A Nanobody on the Surface of an HPr Domain-Containing Protein

The surface covered by this binder is a mixed one: strand residues, a short loop and one helix position together present oily side chains, a positively charged arginine and several acids. It belongs to an HPr domain-containing protein from Pseudomonadota, and the binder is a nanobody. Structures and outcomes alike are computed here; nothing was measured at the bench.

Target sequence: MDKTKQSSTKIIRESVEIANRKGLHARAAAQFVKEASKFKANIHVQCRDRRVPATSIMGLMMLTAGLGTVIQIEATGLEALEAIQSLKNLVLNKFSEE
Starting nanobody: QVQLQESGGGLVQPGGSLRLSCAASGRTFHLHAMGWFRQAPGKGREFVASIDWDGSSTDYTDSVKGRFTISRDNAKNTMYLQMNNLKPEDTATYYCARLRYYTEDIGPEDVDHWGQGTQVTVSS

Computed backbone of the complex, before any changes:
């Protein structure tokens, strides 16, 4: 049995560095929220001293995560690992902007 | 591909100390949680200690708490394990590990890259 599917309360955290020049601006934040919504997972993003849900475009934008900023993606739920992997790839692919 | 290379193992008397180092290749060390595992002959690899990407969180297996300290230096792409008050039951091959993610109850399935291992032998 896959360890990530055994407990919906187990917290999984991964760090990723913002790779696009505009960072988590409006379009990128909307893409992040859209991608996050595909998974049965409760997802938050932490940057510096702020932690926001991945359901809030405005929350993500207020993190002010620019190029080179490290964010931490935190997920719980049935598809937590799948969500984190997909979101990490979205960030690393520069939100398809470059 | 990432390469992990352990050093610092050896033979030590009970009560002694050793400091293990793990040098990582590549440019993304600072983005990854890391850990130490150990394997005694005839046993599986067991979790020893873990450290989050920035060193802000650490965890230890119960049998080493208070004796072992994990640390990292992201500028040098290196992780460390300071082992004090060593006991014969600490005898094992110690493996540096890069973790897929940081989580509670870390096991071998949470590792995406292993080092080659360094032997620690505690014997009088």
């Amino acid at each position: 049995m896959d360890k990530t599917k055994q407990s919906s309360t187990k917290i999984i955290r991964e760090s990723v560095e913002i790779a696009n020049r505009k960072g988590l601006h409006a379009r990128a934040a909307a893409q992040f929220v859209k991608e996050a919504s595909k998974f049965k997972a409760n997802i938050h993003v932490q940057c510096r001293d702020r932690r926001v849900p991945a359901t809030s475009i405005m929350g993500l934008m207020m993190l002010t995560a620019g190029l080179g900023t490290v964010i931490q993606i935190e997920a719980t739920g049935l598809e937590a690992l799948e969500a984190i992997q997909s979101l990490k790839n979205l960030v690393l692919n520069k939100f398809s902007e470059e | 591909q990432v390469q992990l290379q352990e050093s610092g193992g050896g033979l030590v008397q009970p009560g002694g100390s050793l400091r293990l180092s793990c040098a990582a290749s590549g440019r993304t060390f600072h983005l990854h949680a890391m850990g130490w595992f150990r394997q005694a002959p005839g046993k599986g690899r067991e979790f020893v200690a873990s450290i989050d990407w920035d060193g802000s969180s650490t965890d230890y297996t119960d049998s080493v708490k208070g004796r072992f300290t994990i640390s990292r230096d992201n500028a040098k792409n290196t992780m460390y394990l300071q082992m004090n008050n060593l006991k014969p039951e600490d005898t094992a091959t110690y493996y540096c590990a890069r973790l897929r993610y940081y989580t509670e109850d870390i096991g071998p399935e949470d590792v995406d890259h292993w080092g080659q291992g360094t032997q620690v032998t505690v014997s009088s």

On the target, the site comprises loop residues Thr9 to Ile11, strand residues Ile12 to Glu17, Val70 and Gln72, and helix residue Leu81. In the starting model, the binder's Leu31 (CDR1) lay against Glu17 and Val70. From CDR2, Asp52 hydrogen-bonded to Gln72, while Trp53 hydrogen-bonded to Ser15 and covered Ser15 and Val70. From CDR3, Tyr101 covered Ile12 and Leu81, Tyr102 paired backbone to backbone with Arg13, and Thr103 touched Lys10 and hydrogen-bonded to the backbone of Ile11. This was the first working design.

1. Step 1 combined two CDR3 substitutions, p.Tyr102Gln and p.Glu109Gln. The pair was predicted to weaken binding, and the working design stood. Tyr102 had held Arg13 through its backbone, whereas Glu109 had no steady target contact. The variant could not be placed reliably, so its contacts do not explain the result or separate the two changes.

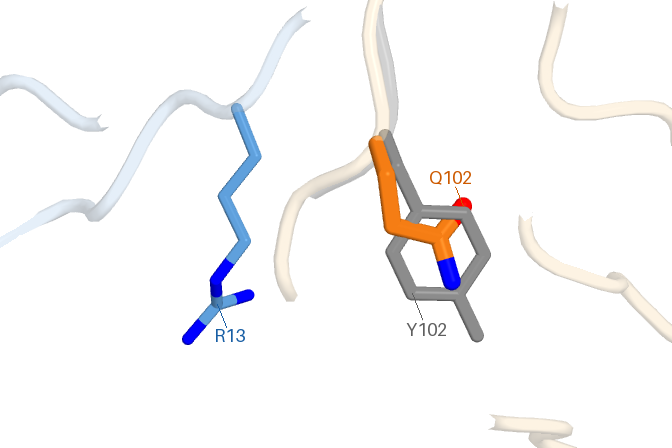
Close-up of p.Tyr102Gln beside the target's Arg13, with the old side chain gray, the new one orange and the target blue. Each close-up shows one of several predicted models, with close polar atoms joined by dashes; the description keeps to bonds found in a majority of the models.

2. Step 2 paired p.Tyr101His with p.Asp110Lys, both in CDR3. The variant ranked worse and was set aside. Tyr101 had rested on the target's Ile12 and Leu81; histidine is smaller and more polar, which may suit that oily pair less well. Asp110 had no steady contact, and its share of the loss is unknown.

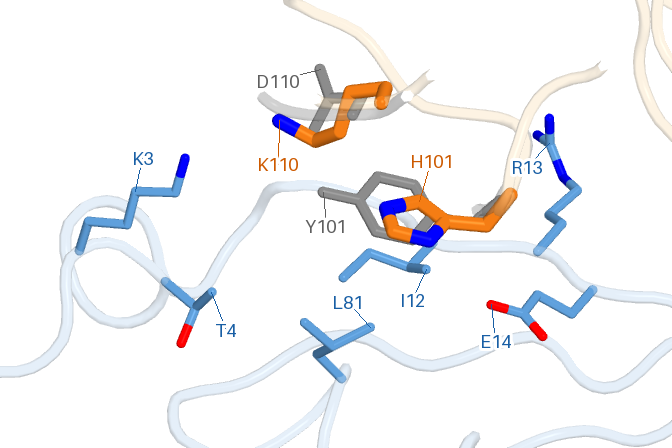
Close-up of p.Tyr101His and p.Asp110Lys near the target's Ile12, Arg13, Glu14 and Leu81.

3. Step 3 tested p.Asp110Gln alone. By the model, it was less likely to bind, so the working design was kept. Glutamine removes the acid's negative charge, as lysine had, and this may matter near a lysine-bearing target. However, Asp110 made no steady contact, so the interface itself offers no clear explanation.

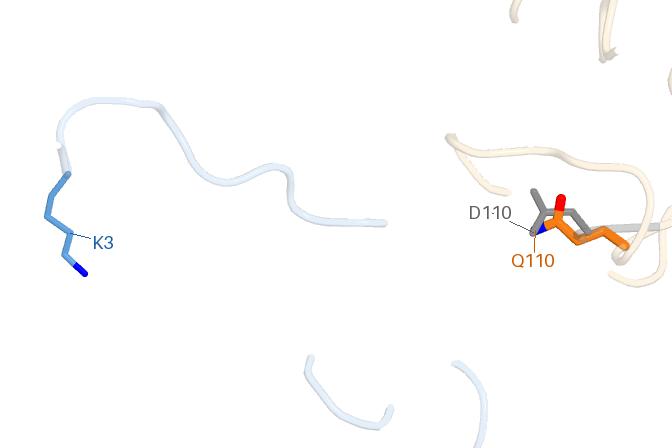
Close-up of p.Asp110Gln with the target's Lys3.

4. Step 4 was p.Leu31Ser, in CDR1. This substitution was predicted to weaken binding and was not carried forward. Leu31 had lain against the target's Glu17 and Val70. Serine is small and polar, so it probably gives up much of the oily contact with Val70, although the variant's own pose was uncertain.

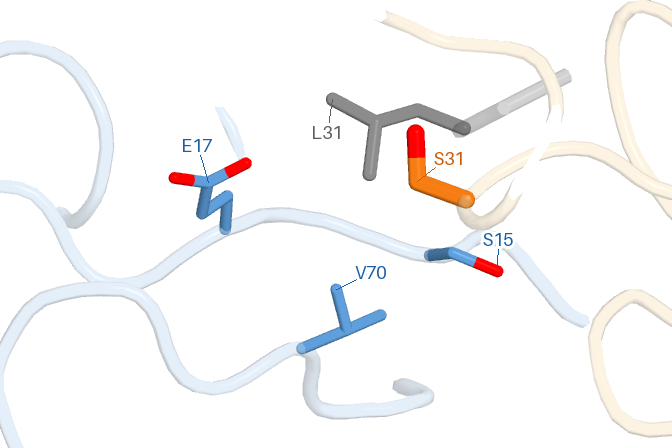
Close-up of p.Leu31Ser near the target's Ser15, Glu17 and Val70.

5. Step 5 joined p.His30Leu in CDR1 to p.Tyr101Trp in CDR3. Together they ranked worse, leaving the working design unchanged. His30 had only grazed Glu17, while Tyr101 covered Ile12 and Leu81. Tryptophan is aromatic but bulkier than tyrosine and may fit less easily; the pairing leaves the cause open.

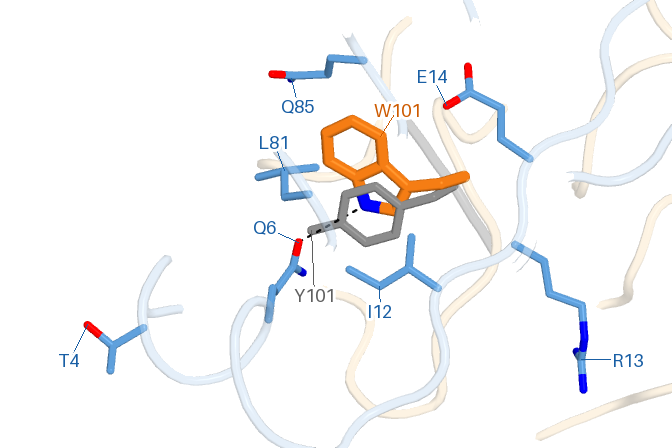
Close-up of p.Tyr101Trp near the target's Ile12, Arg13, Glu14 and Leu81.

6. Step 6 was p.Arg100Ala, in CDR3. Its predicted binding was about the same, and it was not adopted. Arg100 had made only marginal contact with the target's Glu14, and alanine did little more, grazing Met1 and Glu14. Elsewhere, Leu31 lost its contact with Glu17 and Trp53 its packing on Ser15, seemingly at little cost.

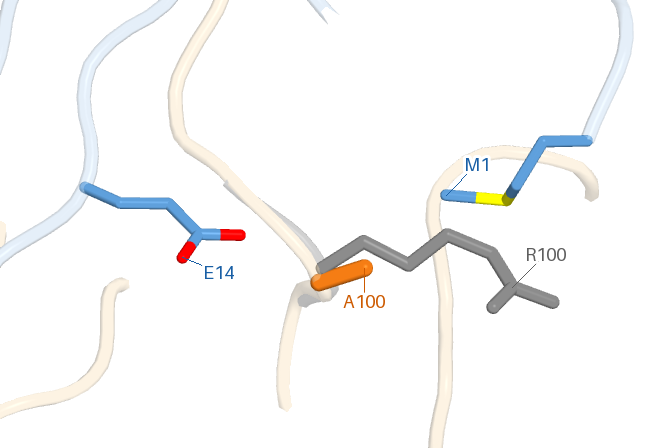
Close-up of p.Arg100Ala near the target's Met1 and Glu14.

7. Step 7 placed a lysine at the central CDR3 position: p.Tyr101Lys, alone. It ranked far worse, and the working design remained in place. The aromatic ring over Ile12 and Leu81 was replaced by a flexible, charged chain, a likely mismatch for two oily residues. No trustworthy pose shows where the lysine would go.

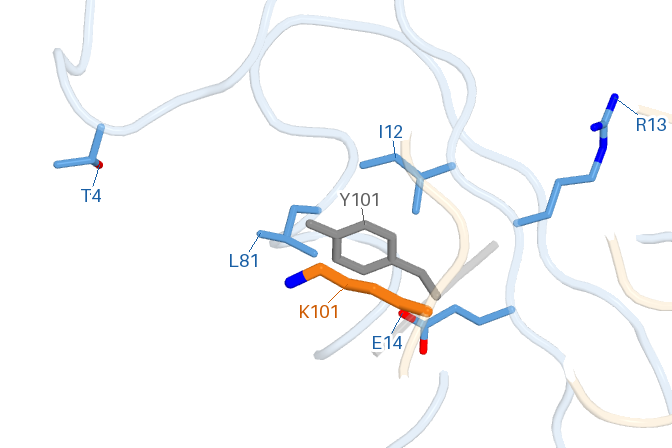
Close-up of p.Tyr101Lys near the target's Ile12, Arg13, Glu14 and Leu81.

8. Step 8 combined p.Leu31Glu in CDR1 with p.Ile106Thr in CDR3. The double variant was less likely to bind, by the model, and was dropped. Leu31 had touched Glu17 and Val70, so a glutamate there would bring a negative charge towards an acid, a plausible source of repulsion. Ile106 had no steady contact, and its effect cannot be separated here.

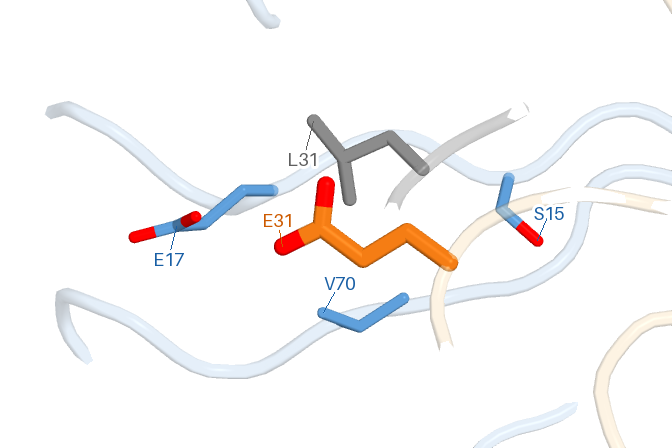
Close-up of p.Leu31Glu near the target's Ser15, Glu17 and Val70.

9. Step 9 brought p.Tyr101Leu and p.Asp105Gln together in CDR3. Binding was predicted to weaken greatly, and neither change was kept. Leucine is oily but not aromatic, so oiliness alone may not replace Tyr101 over Ile12 and Leu81. Asp105 had skimmed Lys10, and glutamine removes its charge; either change could have contributed.

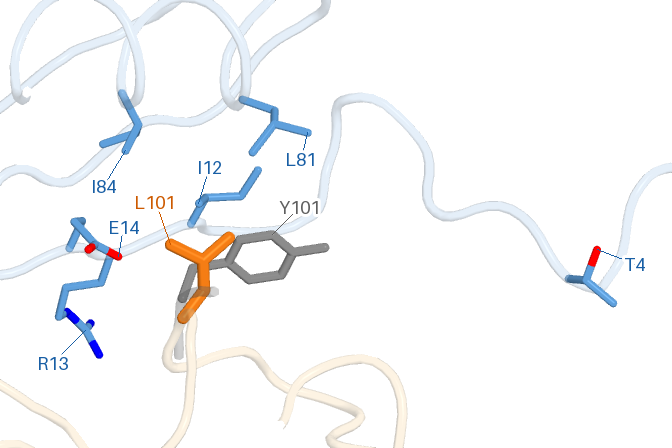
Close-up of p.Tyr101Leu near the target's Ile12, Arg13, Glu14, Leu81 and Ile84.

10. Step 10 made three substitutions: p.Asp54Asn in CDR2, with p.Arg100Lys and p.Glu104Asn in CDR3. The trio ranked better and became the working design. Asn104's side chain hydrogen-bonded to the backbones of Thr9 and Ile11 and rested on Ile11, where Glu104 had only grazed Lys10. Position 54 still lacked steady contact, and Lys100 still only skimmed Glu14. Trp53 gained contact with Gln72, while Leu31 lost Glu17. Asn104's new bonds are a likely contributor, but the trio was not dissected.

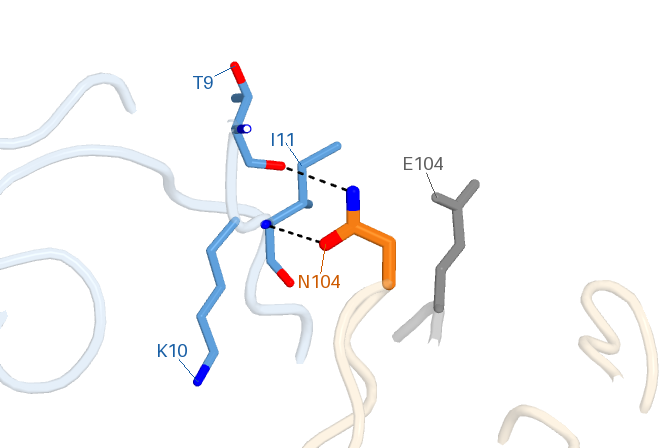
Close-up of p.Glu104Asn near the target's Thr9, Lys10 and Ile11.

11. Step 11 was p.Ser57Trp, in CDR2. It was predicted to weaken binding, so the working design carried on without it. Ser57 had hydrogen-bonded to Arg13; Trp57 instead lay against Arg13 and Gln72. The salt bridge from Asp52 to Arg13 disappeared, as did Leu31's contact with Val70 and Tyr101's with Glu14. The large ring may have disturbed its neighbors.

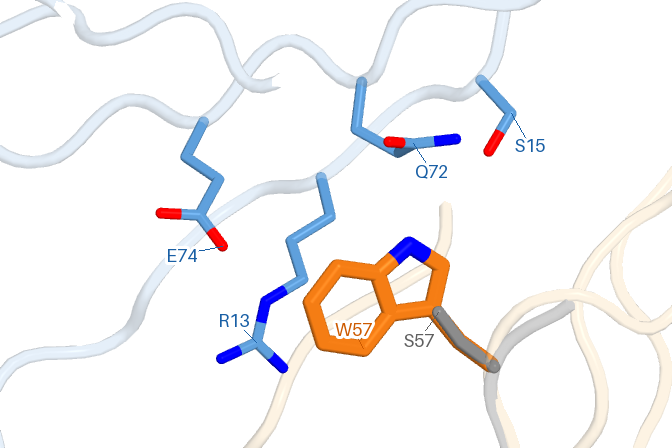
Close-up of p.Ser57Trp near the target's Arg13, Ser15, Gln72 and Glu74, with the old binder laid onto the new pose.

12. Step 12 changed two CDR3 positions, p.Tyr101Glu and p.Thr103Ile. The result ranked far worse and was rejected. Tyr101 now covered Ile12, Glu14 and Leu81, so a glutamate would replace its ring with a charge close to another acid. Isoleucine cannot make the side-chain hydrogen bond that Thr103 gave to the backbone of Ile11. Both losses are plausible causes.

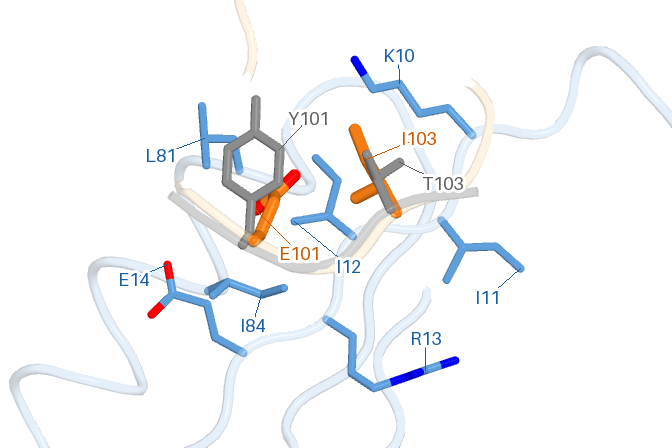
Close-up of p.Tyr101Glu and p.Thr103Ile near the target's Lys10 to Glu14 and Leu81, laid onto the earlier design's pose.

13. Step 13 returned to CDR1 with p.Leu31Tyr. This variant ranked worse, and Leu31 was retained. The contacts do not explain why: tyrosine kept the packing on Val70 and even added a hydrogen bond to Glu17. Its greater bulk may carry a cost that the contacts do not show.

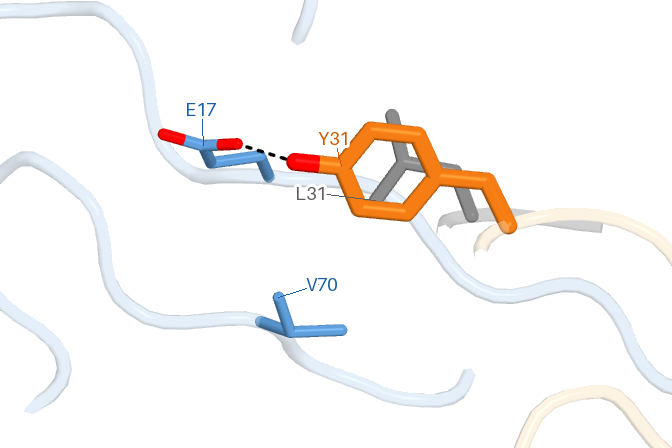
Close-up of p.Leu31Tyr near the target's Glu17 and Val70.

14. Step 14 was p.Ile106Thr in CDR3, this time alone. It was predicted to strengthen binding and entered the working design. Neither isoleucine nor threonine had a steady target contact, so the interface does not account for the gain. Any benefit is presumably indirect.

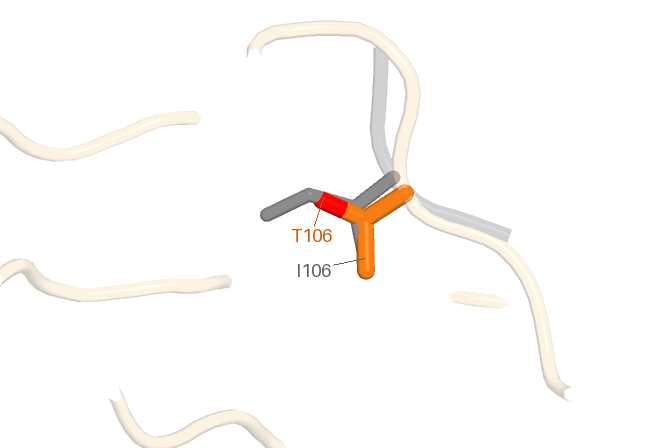
Close-up of p.Ile106Thr, with no target residue near enough to be drawn.

15. Step 15 joined p.Asp52Glu in CDR2 to p.Tyr101Ile in CDR3. The pair ranked far worse, and the working design was left as it stood. Asp52 had formed a salt bridge with Arg13; glutamate keeps the charge but is longer. Isoleucine, like leucine before it, is oily without an aromatic ring. The two effects remain entangled.

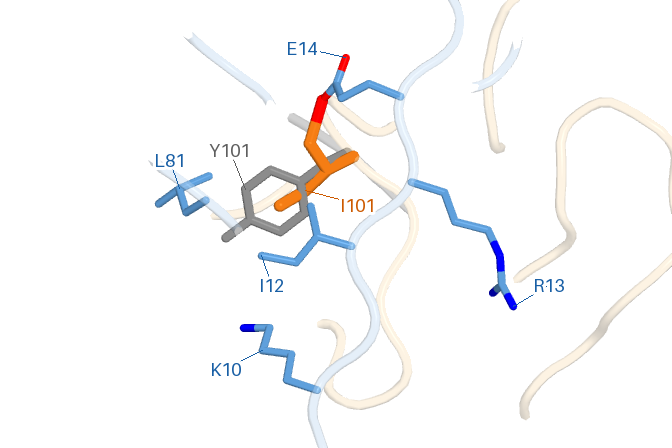
Close-up of p.Tyr101Ile near the target's Lys10, Ile12, Arg13, Glu14 and Leu81.

16. Step 16 was p.His30Tyr, in CDR1. By the model, it was more likely to bind, and it was carried forward. His30 had merely brushed Glu17, whereas Tyr30 hydrogen-bonded to it. That firmer polar contact probably contributed to the gain.

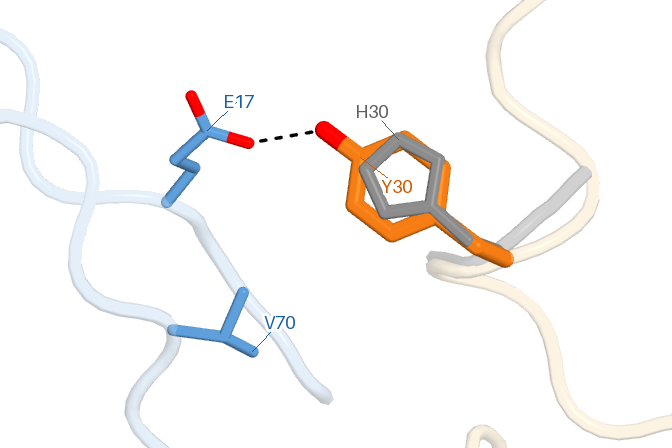
Close-up of p.His30Tyr near the target's Glu17 and Val70.

17. Step 17 altered CDR2 twice, with p.Trp53Ser and p.Ser57Asp. The pair ranked better and joined the working design. Trp53 had covered Ser15, Val70 and Gln72; Ser53 gave up that breadth but hydrogen-bonded to Ser15. Asp57 replaced a hydrogen bond to Arg13 with a salt bridge, and Leu31 gained contact with Ser15. Opposite charges at Arg13 plausibly helped, though the pair was not separated.

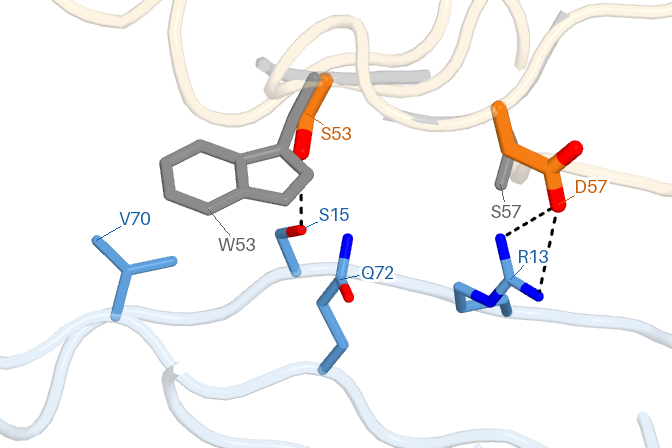
Close-up of p.Trp53Ser and p.Ser57Asp near the target's Arg13, Ser15, Val70 and Gln72.

18. Step 18 combined p.Tyr30Leu, p.Asp57Leu and p.Tyr102Gln. Binding was predicted to weaken greatly, and all three were discarded. Leu30 lost the steady contacts with Glu17 and Val70, and Leu57 replaced a salt bridge with packing on Arg13 and Gln72. Gln102 kept the backbone pairing with Arg13 but not the packing. The pose also shifted: Asp52 left Arg13, bonded to Ser15 and came near the like-charged Glu14. Lost charge pairing is one likely factor among several.

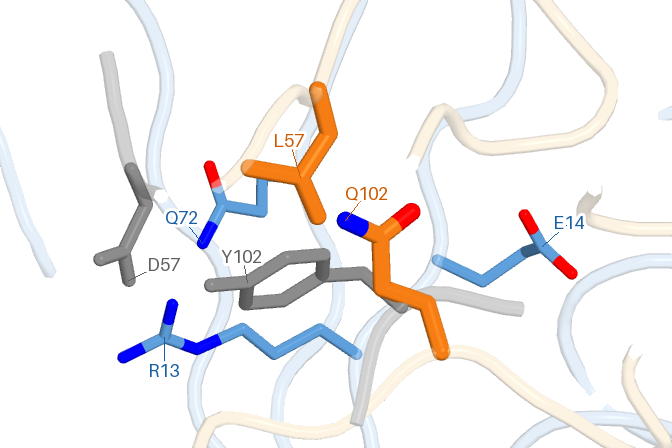
Close-up of p.Tyr102Gln and p.Asp57Leu near the target's Arg13, Glu14 and Gln72.

The working design after step 17 was therefore the overall best, ranking far better than the start, with a confidently modelled interface.

Final nanobody: QVQLQESGGGLVQPGGSLRLSCAASGRTFYLHAMGWFRQAPGKGREFVASIDSNGSDTDYTDSVKGRFTISRDNAKNTMYLQMNNLKPEDTATYYCARLKYYTNDTGPEDVDHWGQGTQVTVSS

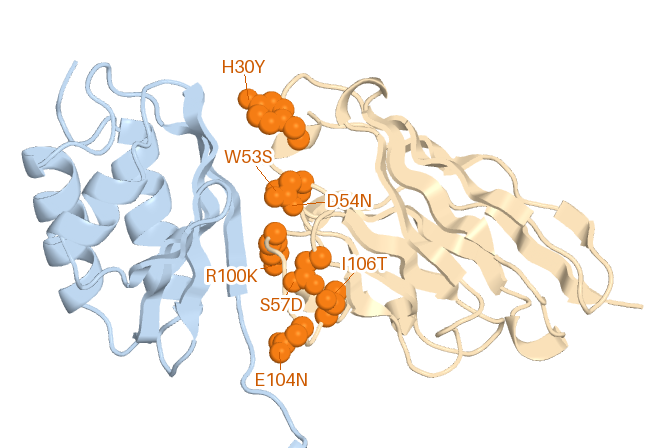
The whole final complex, with the target pale blue, the binder pale orange and the side chains that differ from the start shown as orange spheres.

For this target, the predictions favor an aromatic anchor, acids facing Arg13 and small polar groups reaching the loop. Tyr101 should stay over Ile12, Glu14 and Leu81: all six replacements ranked worse, and the non-aromatic ones far worse, though only lysine was tested alone. Leu31 suits the area around Ser15, Val16 and Val70; serine, glutamate and tyrosine all did worse there, the glutamate in company.

Arg13 appears to want negative partners, here Asp52 and Asp57; tryptophan at 57 ranked worse, and leucine there belonged to a much weaker trio. Tyr102 adds backbone pairing and packing on Arg13. Tyr30 suits Glu17 and Val70, and Ser53 can serve Ser15 without a large ring. Near the loop, Asn104 and Thr103 offer side-chain hydrogen bonds to exposed backbone, although neither was tested in isolation.

The predictions advise against placing charge or plain aliphatic chains at 101, acids beside Glu17, or bulk at 57. Positions without steady contact still deserve care: Asp110 seemed worth keeping, while threonine at 106 helped for reasons the interface does not reveal.